Q: The target is cysteine dioxygenase type I from Frateuria.

Target sequence: MLTTQFPGCRELIDAIDHAVAMNSTFAVTDTLRNSLCKLMRSGAVKLPDCVFETAEGRYARRELYRSEQHGYCVVAMTWGPGQGTPIHDHCGMWCVEGVWSGALEVVQYERLADENGHCRFQPVGSIQAGPGSAGSLIPPHEYHTIRNPSDDAIAVSLHIYSGNMTRCAIFQPLPEDHGYERCERQLGLDPVH

Starting minibinder: MSRRARSYWVLGDRIYIPADGKSYSAPVPFSYDDDGDDDENDRRFREAVRELDERVDRALAAQ

Predicted starting complex, target first:
């Protein structure tokens, strides 16, 4: 998918291209997250207006860029008040996430050994991520929930995945025990204008 | 020389690793506002995350 034009998109793409040339997943994600923090703090990147428009009943996902050379994708997410995710993974990909606007509650989970044929998770902590904050998620420590805790403000985050992010596993709590059911989800995209 | 790394976040000028119901933290080893050498700052950051992650490992093992 071709680059969507917005101020600073070249700087963003150049930073990601530099990071993915590093020689380990850890070096890639650290370099990218540091560059993303620097770009957010400087104001060099102004995301397109469409990423500030909410979707009815769910958060919106908009692909701003996909690198044919390096295979990564850049996805903006728009969170209306109270919108969030179940516990989910990133289909075996690393992910770097930055908060552009508003605030997001991120709860991290560790996956435990399955019990009675069901997935198990332990919450390990939460953070409130405001503008300029960023995180790196590398398997097997990639499980989390994200939610916009605001009653009336939107939040916008940018997510860079190592590949084409079209599906993930979500984990739905089971009503009678502490376990979760793993479900695969296809991840759609909202329009970019 | 690949090692499993926990998820981590940068909030302000600190690195956070959530683990065991707590958030362990260490300072970002440079200033985003006046950094001069991006490659050196990336190396310093990677080392800081590695050291913090090892500190978490030690704390969990002591439980």
């Amino acid at each position: 998918m071709l680059t969507t034009q917005f101020p600073g998109c070249r700087e963003l793409i150049d930073a990601i291209d530099h990071a993915v040339a590093m020689n380990s997943t850890f070096a890639v994600t650290d370099t990218l997250r540091n560059s993303l923090c620097k770009l957010m703090r400087s104001g060099a990147v102004k995301l397109p207006d469409c990423v500030f428009e909410t979707a009815e009943g769910r958060y919106a996902r908009r692909e701003l860029y996909r690198s044919e050379q390096h295979g990564y994708c850049v996805v903006a997410m728009t969170w209306g008040p109270g919108q969030g995710t179940p516990i989910h993974d990133h289909c075996g990909m690393w992910c770097v996430e930055g908060v552009w606007s508003g605030a997001l509650e991120v709860v991290q989970y560790e996956r435990l050994a399955d019990e009675n044929g069901h997935c198990r998770f332990q919450p390990v902590g939460s953070i409130q991520a405001g503008p300029g904050s960023a995180g790196s998620l590398i398997p097997p420590h990639e499980y989390h929930t994200i939610r916009n805790p605001s009653d009336d403000a939107i939040a916008v985050s940018l997510h860079i995945y190592s590949g084409n992010m079209t599906r993930c596993a979500i984990f739905q709590p089971l009503p009678e025990d502490h376990g979760y059911e793993r479900c695969e989800r296809q991840l759609g995209l909202d329009p970019v204008h | 020389m690949s090692r499993r790394a926990r998820s981590y976040w940068v909030l302000g000028d600190r690195i956070y690793i959530p683990a065991d119901g707590k958030s362990y933290s260490a300072p970002v080893p440079f200033s985003y506002d006046d950094d001069g050498d991006d490659d050196e700052n990336d190396r310093r950051f990677r080392e800081a995350v590695r050291e913090l992650d090892e500190r978490v490992d030690r704390a969990l093992a002591a439980q």

A: All structures and binding outcomes here are predicted by computation, not measured in a laboratory.

Q: What happens with asparagine in place of the binder's Tyr8 and leucine in place of its Trp9?

A: Predicted binding is reduced. Tyr8 hydrogen-bonds to the target's Asp30, rests on Arg33 and pairs backbones with Ser136, while Trp9 covers target residues Val106, Ile127, Ala129, Ala134 and Gly135. The variant has no reliable pose, but smaller side chains plausibly cover less of this surface. The starting sequence remains the working design.

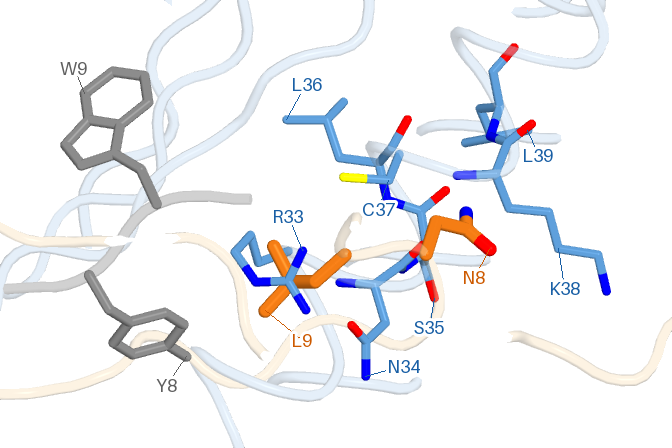
Asn8 and Leu9, overlaid on the earlier pose, with target residues Arg33 to Leu39; old side chains are gray, new ones orange and the target's blue. In every panel, a dashed line is a polar contact in that particular model; the text counts only contacts that most of the models share.

Q: Round two puts leucine in place of Ser7 and lysine in place of Asp42. How does it fare?

A: The pair reduces predicted binding. Ser7 touches the target's Leu137 and hydrogen-bonds to its His141 backbone; Asp42 meets target Thr31 and hydrogen-bonds to Asn34. The new contacts are uncertain, though lysine may sit poorly near the target's positive Arg33 and Lys38.

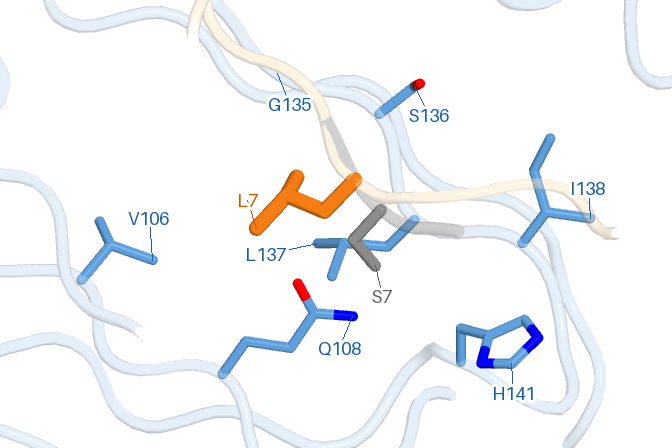
Leucine in place of Ser7, with the target's Gln108, Leu137 and His141.

Q: What about arginine in place of Ser7, with leucine in place of Ile15?

A: Again, predicted binding is reduced. Ile15 has no lasting target contact, so Ser7 is the only interface residue replaced. Without a dependable pose, however, neither substitution can be singled out.

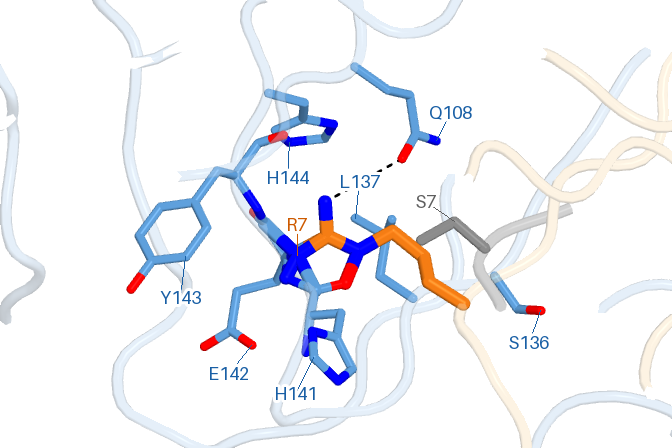
Arginine in place of Ser7, with the target's Gln108, Leu137 and His141.

Q: And phenylalanine in place of Leu11, with aspartate in place of Val49?

A: These reduce predicted binding. Leu11 lies against the target's nonpolar Ile127 and Ala129, and Val49 grazes its Asp30. The variant's placement is unclear, but aspartate there could bring two negative charges together.

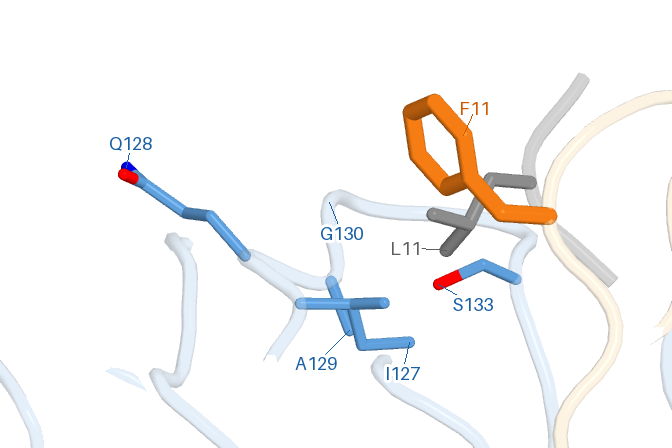
Phenylalanine in place of Leu11, with the target's Ile127 and Ala129.

Q: Round five has glutamate in place of Tyr32 and isoleucine in place of Arg50. What follows?

A: Predicted binding is reduced. Tyr32 hydrogen-bonds to the target's Asn34 and lies along Cys37, Lys38 and Arg41 of the same helix; Arg50 has no regular contact. No clear pose emerges, though glutamate's favorable charge may not make up for losing a broad ring.

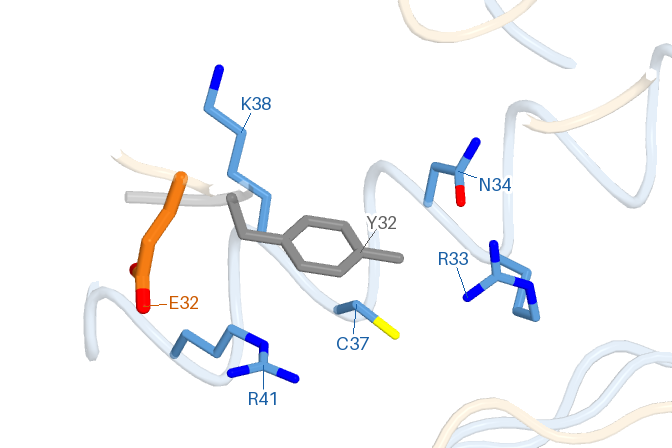
Glutamate in place of Tyr32, overlaid on the earlier pose, with the target's Asn34, Lys38 and Arg41.

Q: What comes of serine in place of Tyr32 and asparagine in place of Asp35?

A: This also leaves predicted binding reduced, and the pose unresolved. Asp35 has no consistent target contact. Serine keeps a hydroxyl but is probably too short to span the target helix as tyrosine does.

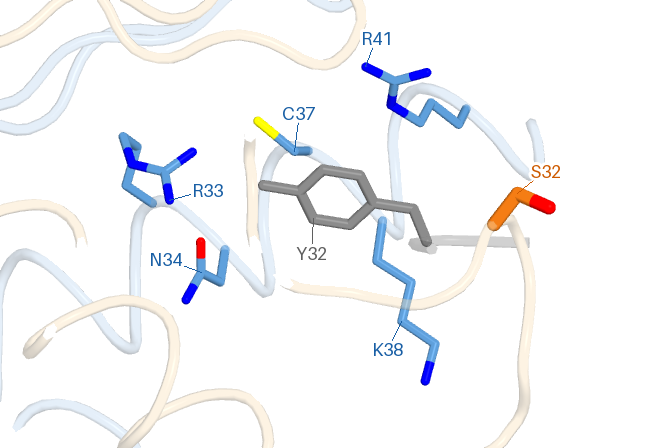
Serine in place of Tyr32, overlaid on the earlier pose, with the target's Asn34, Cys37 and Lys38.

Q: How about tyrosine in place of Val10 and asparagine in place of Tyr32?

A: Together they reduce predicted binding. Val10 sits against the target's Arg33 and Cys37 and pairs backbones with Ala134. The new arrangement is uncertain. Three polar replacements for Tyr32 have now fared poorly, suggesting its ring matters, although each comes with another substitution.

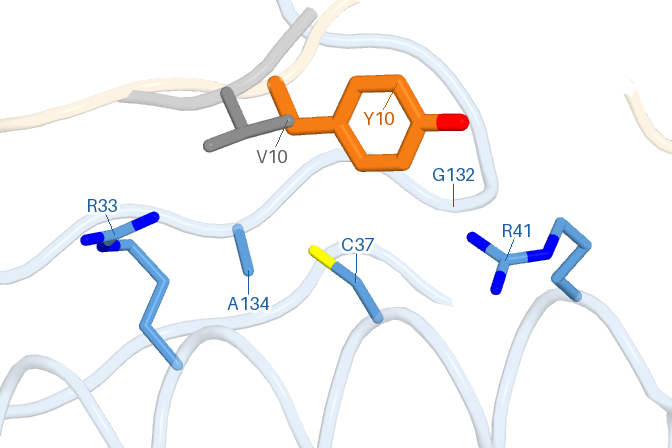
Tyrosine in place of Val10, with the target's Arg33, Cys37 and Ala134.

Q: Round eight brings valine in place of Ala5 and phenylalanine in place of Asp13. What is the result?

A: Predicted binding is reduced. Ala5 touches the target's Phe26, and Asp13 just reaches its Arg41. The variant cannot be placed reliably, but removing a negative charge near that arginine may cost some attraction.

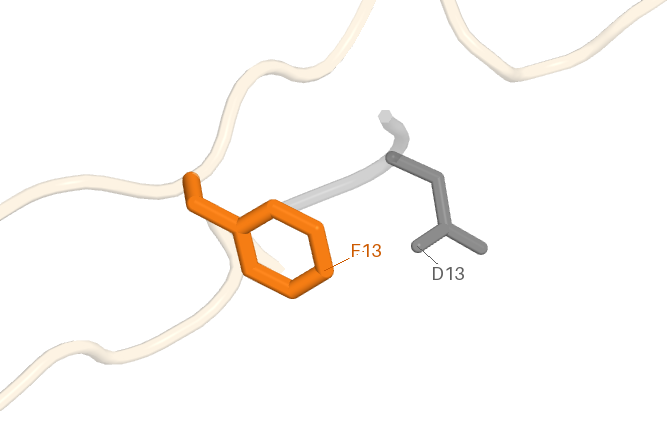
Phenylalanine in place of Asp13, overlaid on the earlier pose, with no target residue near enough to draw.

Q: What of histidine in place of Ser7 and isoleucine in place of Val10?

A: The prediction is for reduced binding. Both enlarge side chains on the strand that runs along the target's Ala134 to Leu137. Isoleucine adds only one carbon, and with no trustworthy pose the cause stays open.

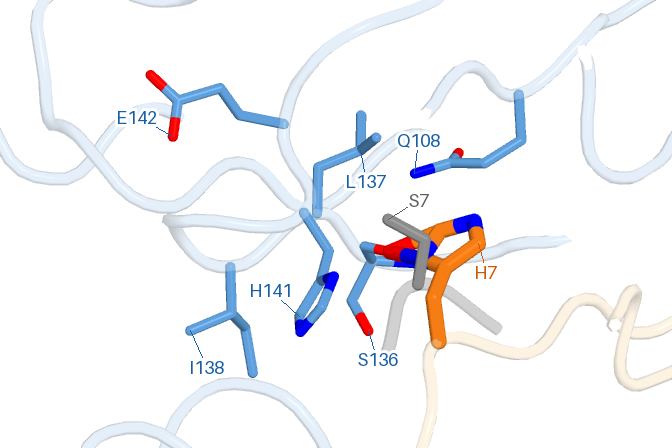
Histidine in place of Ser7, with the target's Ser136, Leu137 and His141.

Q: And histidine in place of Val10, with phenylalanine in place of Lys22?

A: Predicted binding is reduced here too. A polar ring replaces the compact valine beside the target's Cys37, while Lys22 only skims target Val124. The new contacts are too uncertain to explain the result.

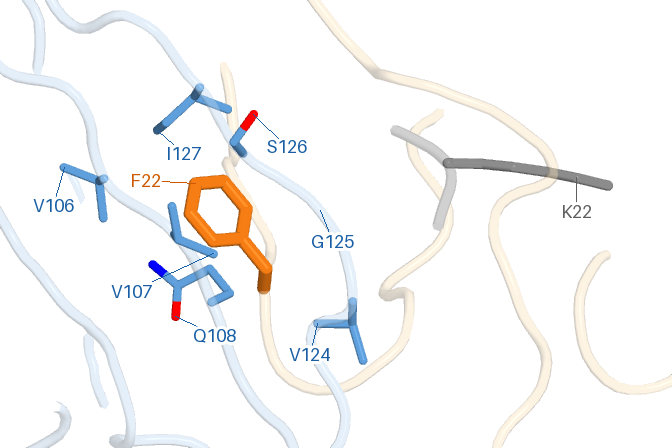
Phenylalanine in place of Lys22, overlaid on the earlier pose, with the target's Val124 to Ile127.

Q: Round eleven puts asparagine in place of both Gly12 and Val49. What does that do?

A: It reduces predicted binding, leaving no settled pose. Gly12's backbone hydrogen-bonds to the target's Arg41, and this loop may rely on glycine's flexibility. Alternatively, since aspartate at position 49 also fares poorly, that helix site may prefer a nonpolar residue.

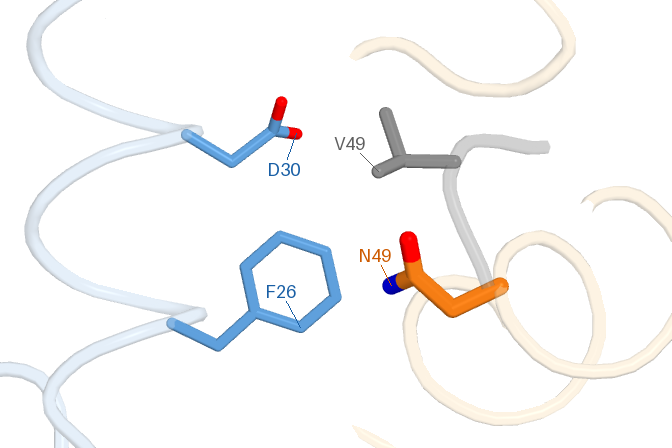
Asparagine in place of Val49, with the target's Phe26 and Asp30.

Q: What happens with asparagine in place of Tyr8 and proline in place of Leu11?

A: Predicted binding is reduced, with the placement again in doubt. The ring facing the target's Arg33 is gone, as is the leucine against its Ile127. Proline also lacks a backbone amide hydrogen and may distort the binder's strand.

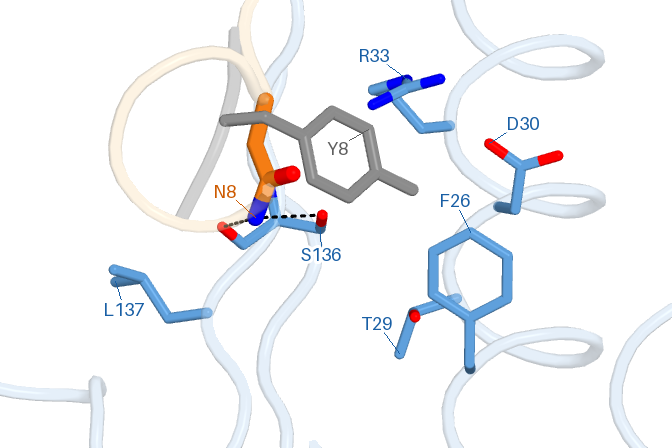
Asparagine in place of Tyr8, with the target's Asp30, Arg33 and Ser136.

Q: How do serine in place of Asp13 and tryptophan in place of Phe45 fare?

A: They reduce predicted binding. Phe45 rests on the target's Asp30, Arg33 and Asn34. No firm pose results, but tryptophan may fit that spot less well, and serine gives up the charge near target Arg41.

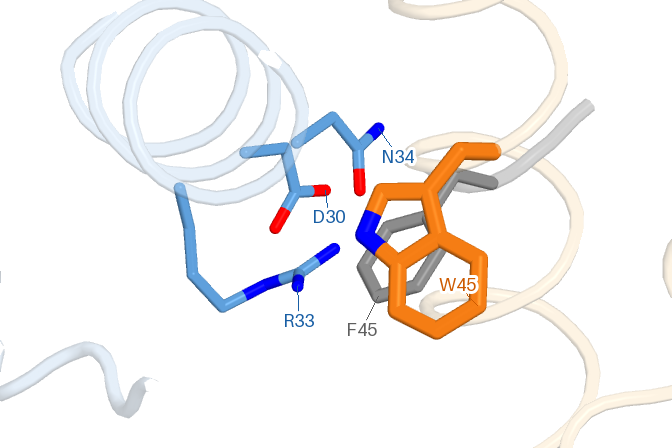
Tryptophan in place of Phe45, overlaid on the earlier pose, with the target's Asp30, Arg33 and Asn34.

Q: And valine in place of Asp20, with aspartate in place of Phe45?

A: Once more, predicted binding is reduced. Asp20 only brushes the target's Val124. Although the new contacts are unknown, aspartate at position 45 removes a packing surface and could repel target Asp30.

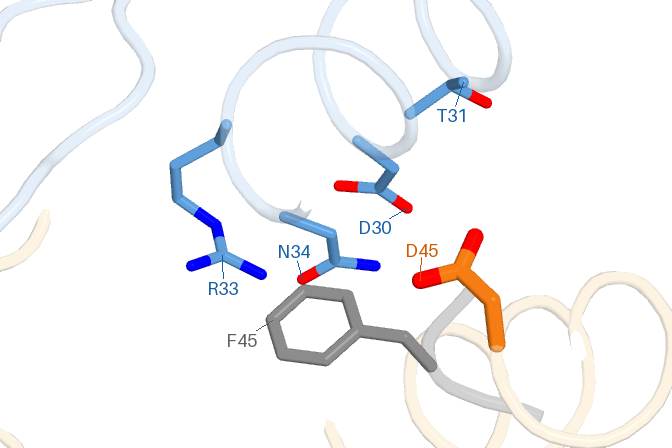
Aspartate in place of Phe45, overlaid on the earlier pose, with the target's Asp30, Arg33 and Asn34.

Q: Round fifteen has phenylalanine in place of Val10 and serine in place of Leu11. What is the effect?

A: Predicted binding is essentially unchanged, and the working design stays as it is. The residues touching the target's Cys37 and Ile127 are both replaced, and the pose is unreliable, so contacts offer no explanation. Still, valine and leucine may not be strictly required here.

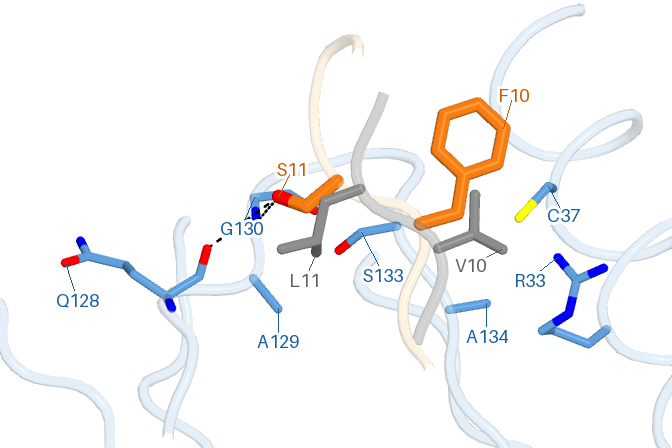
Phe10 and Ser11, with the target's Arg33, Cys37 and Ala129.

Q: What about valine in place of Met1 and leucine in place of Pro18?

A: Predicted binding is greatly improved, and both substitutions enter the working design. Pro18 touches the target's Gln108 and Gly125; leucine keeps these and reaches Ser126 and Ile127. That wider nonpolar contact is the likelier cause, since position 1 stays off the interface, though neither substitution is tested alone. Meanwhile, binder Tyr8 loses target Asp30 and Arg33, and binder Asp42 loses its hydrogen bond to target Asn34.

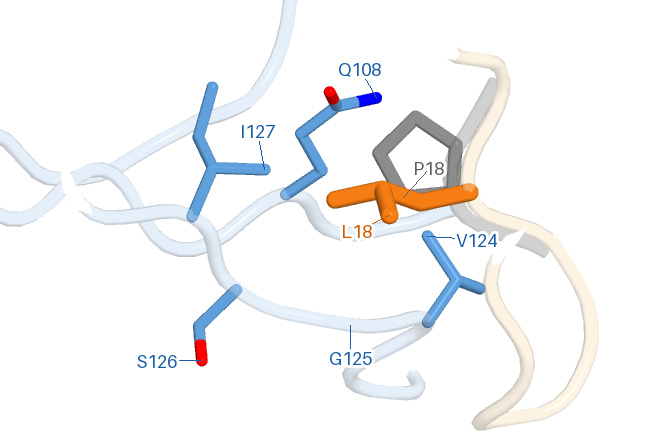
Leucine in place of Pro18, with the target's Gln108, Gly125, Ser126 and Ile127.

Q: What comes of valine in place of Arg4 and tryptophan in place of Tyr8?

A: Against the new working design, predicted binding is reduced. Valine loses Arg4's hydrogen bond to the target's Pro139 backbone, keeps Pro140 and adds His141. Tryptophan retains the backbone pairing with target Ser136, packs against it, Asp30 and Arg33, and hydrogen-bonds to Asp30. Binder Asp42 also regains its bond to target Asn34. These gains do not explain the outcome; losing arginine may outweigh them.

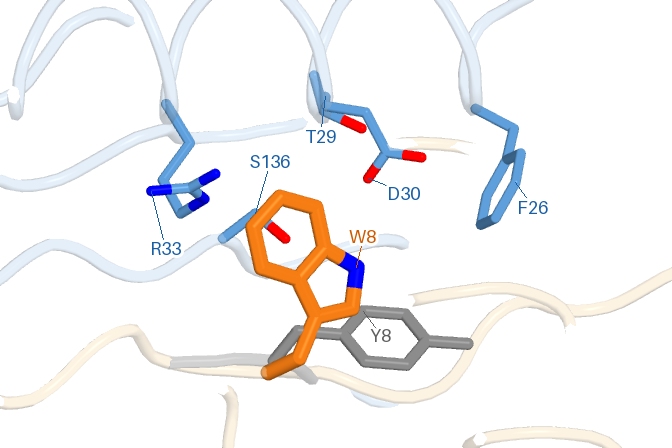
Tryptophan in place of Tyr8, with the target's Asp30, Arg33 and Ser136.

Q: And methionine in place of Ser7, with glutamine in place of Asp53?

A: The pair greatly improves predicted binding and is kept. Position 7 trades the target's Leu137 and His141 for Val106 to Gln108 and Gly125 to Ile127. Gln53 just grazes target Phe26, where aspartate has no stable contact. Binder Arg3 gains a backbone hydrogen bond to target His141, Arg4 forms a salt bridge with target Glu110, and Ala5 shifts from target Phe26 to Glu110. Binder Leu18 and Phe45 lose target Ser126 and Arg33, respectively.

Methionine's flexible, unbranched chain may settle across these target strands better than leucine, arginine or histidine. Those appear in an earlier background with different partners, however, so it cannot take sole credit.

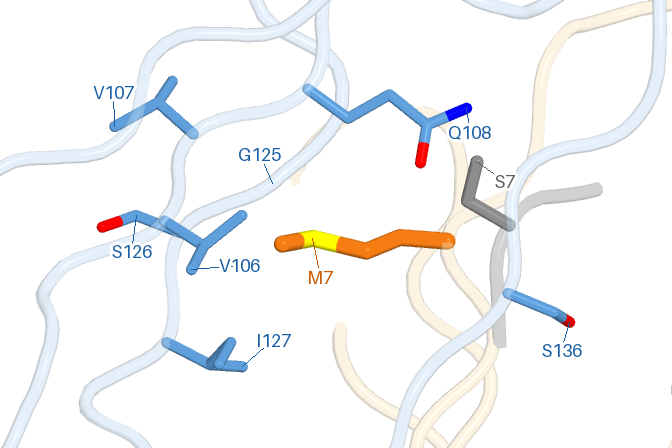
Methionine in place of Ser7, with the target's Val106, Gln108 and Ile127.

Q: Which design is best overall?

A: The one carrying Val1, Met7, Leu18 and Gln53. Its predicted binding is greatly improved over the start, and its interface is modelled with confidence.

Final sequence: VSRRARMYWVLGDRIYILADGKSYSAPVPFSYDDDGDDDENDRRFREAVRELQERVDRALAAQ

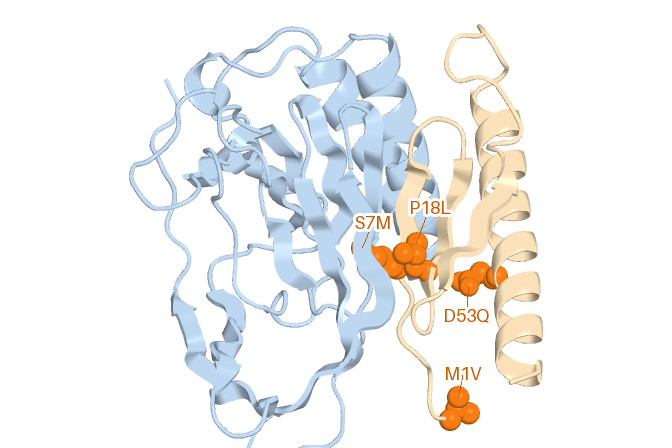
The final complex, with the target pale blue, the binder pale orange and side chains that differ from the start as orange spheres.

Q: What does this target want from a binder?

A: The predictions favor backbone pairing from binder Tyr8, Val10 and Gly21 to target Ser136, Ala134 and Val124, with nonpolar cover around target Val106 and Ile127. That cover comes from flexible Met7, broad Trp9, Leu11 and Leu18. Along the target's Asp30 to Arg41 helix, they favor rings at binder positions 32 and 45. At the edges, binder Arg4 pairs with target Glu110, while binder Asp13 and Asp38 pair with target Arg41 and Lys38.

Since every substitution has a partner, the cautions are tentative. The predictions argue against shrinking the binder's aromatic residues, enlarging Phe45, putting proline in the first strand, placing acids near target Asp30, or removing the charges at binder positions 4 and 13.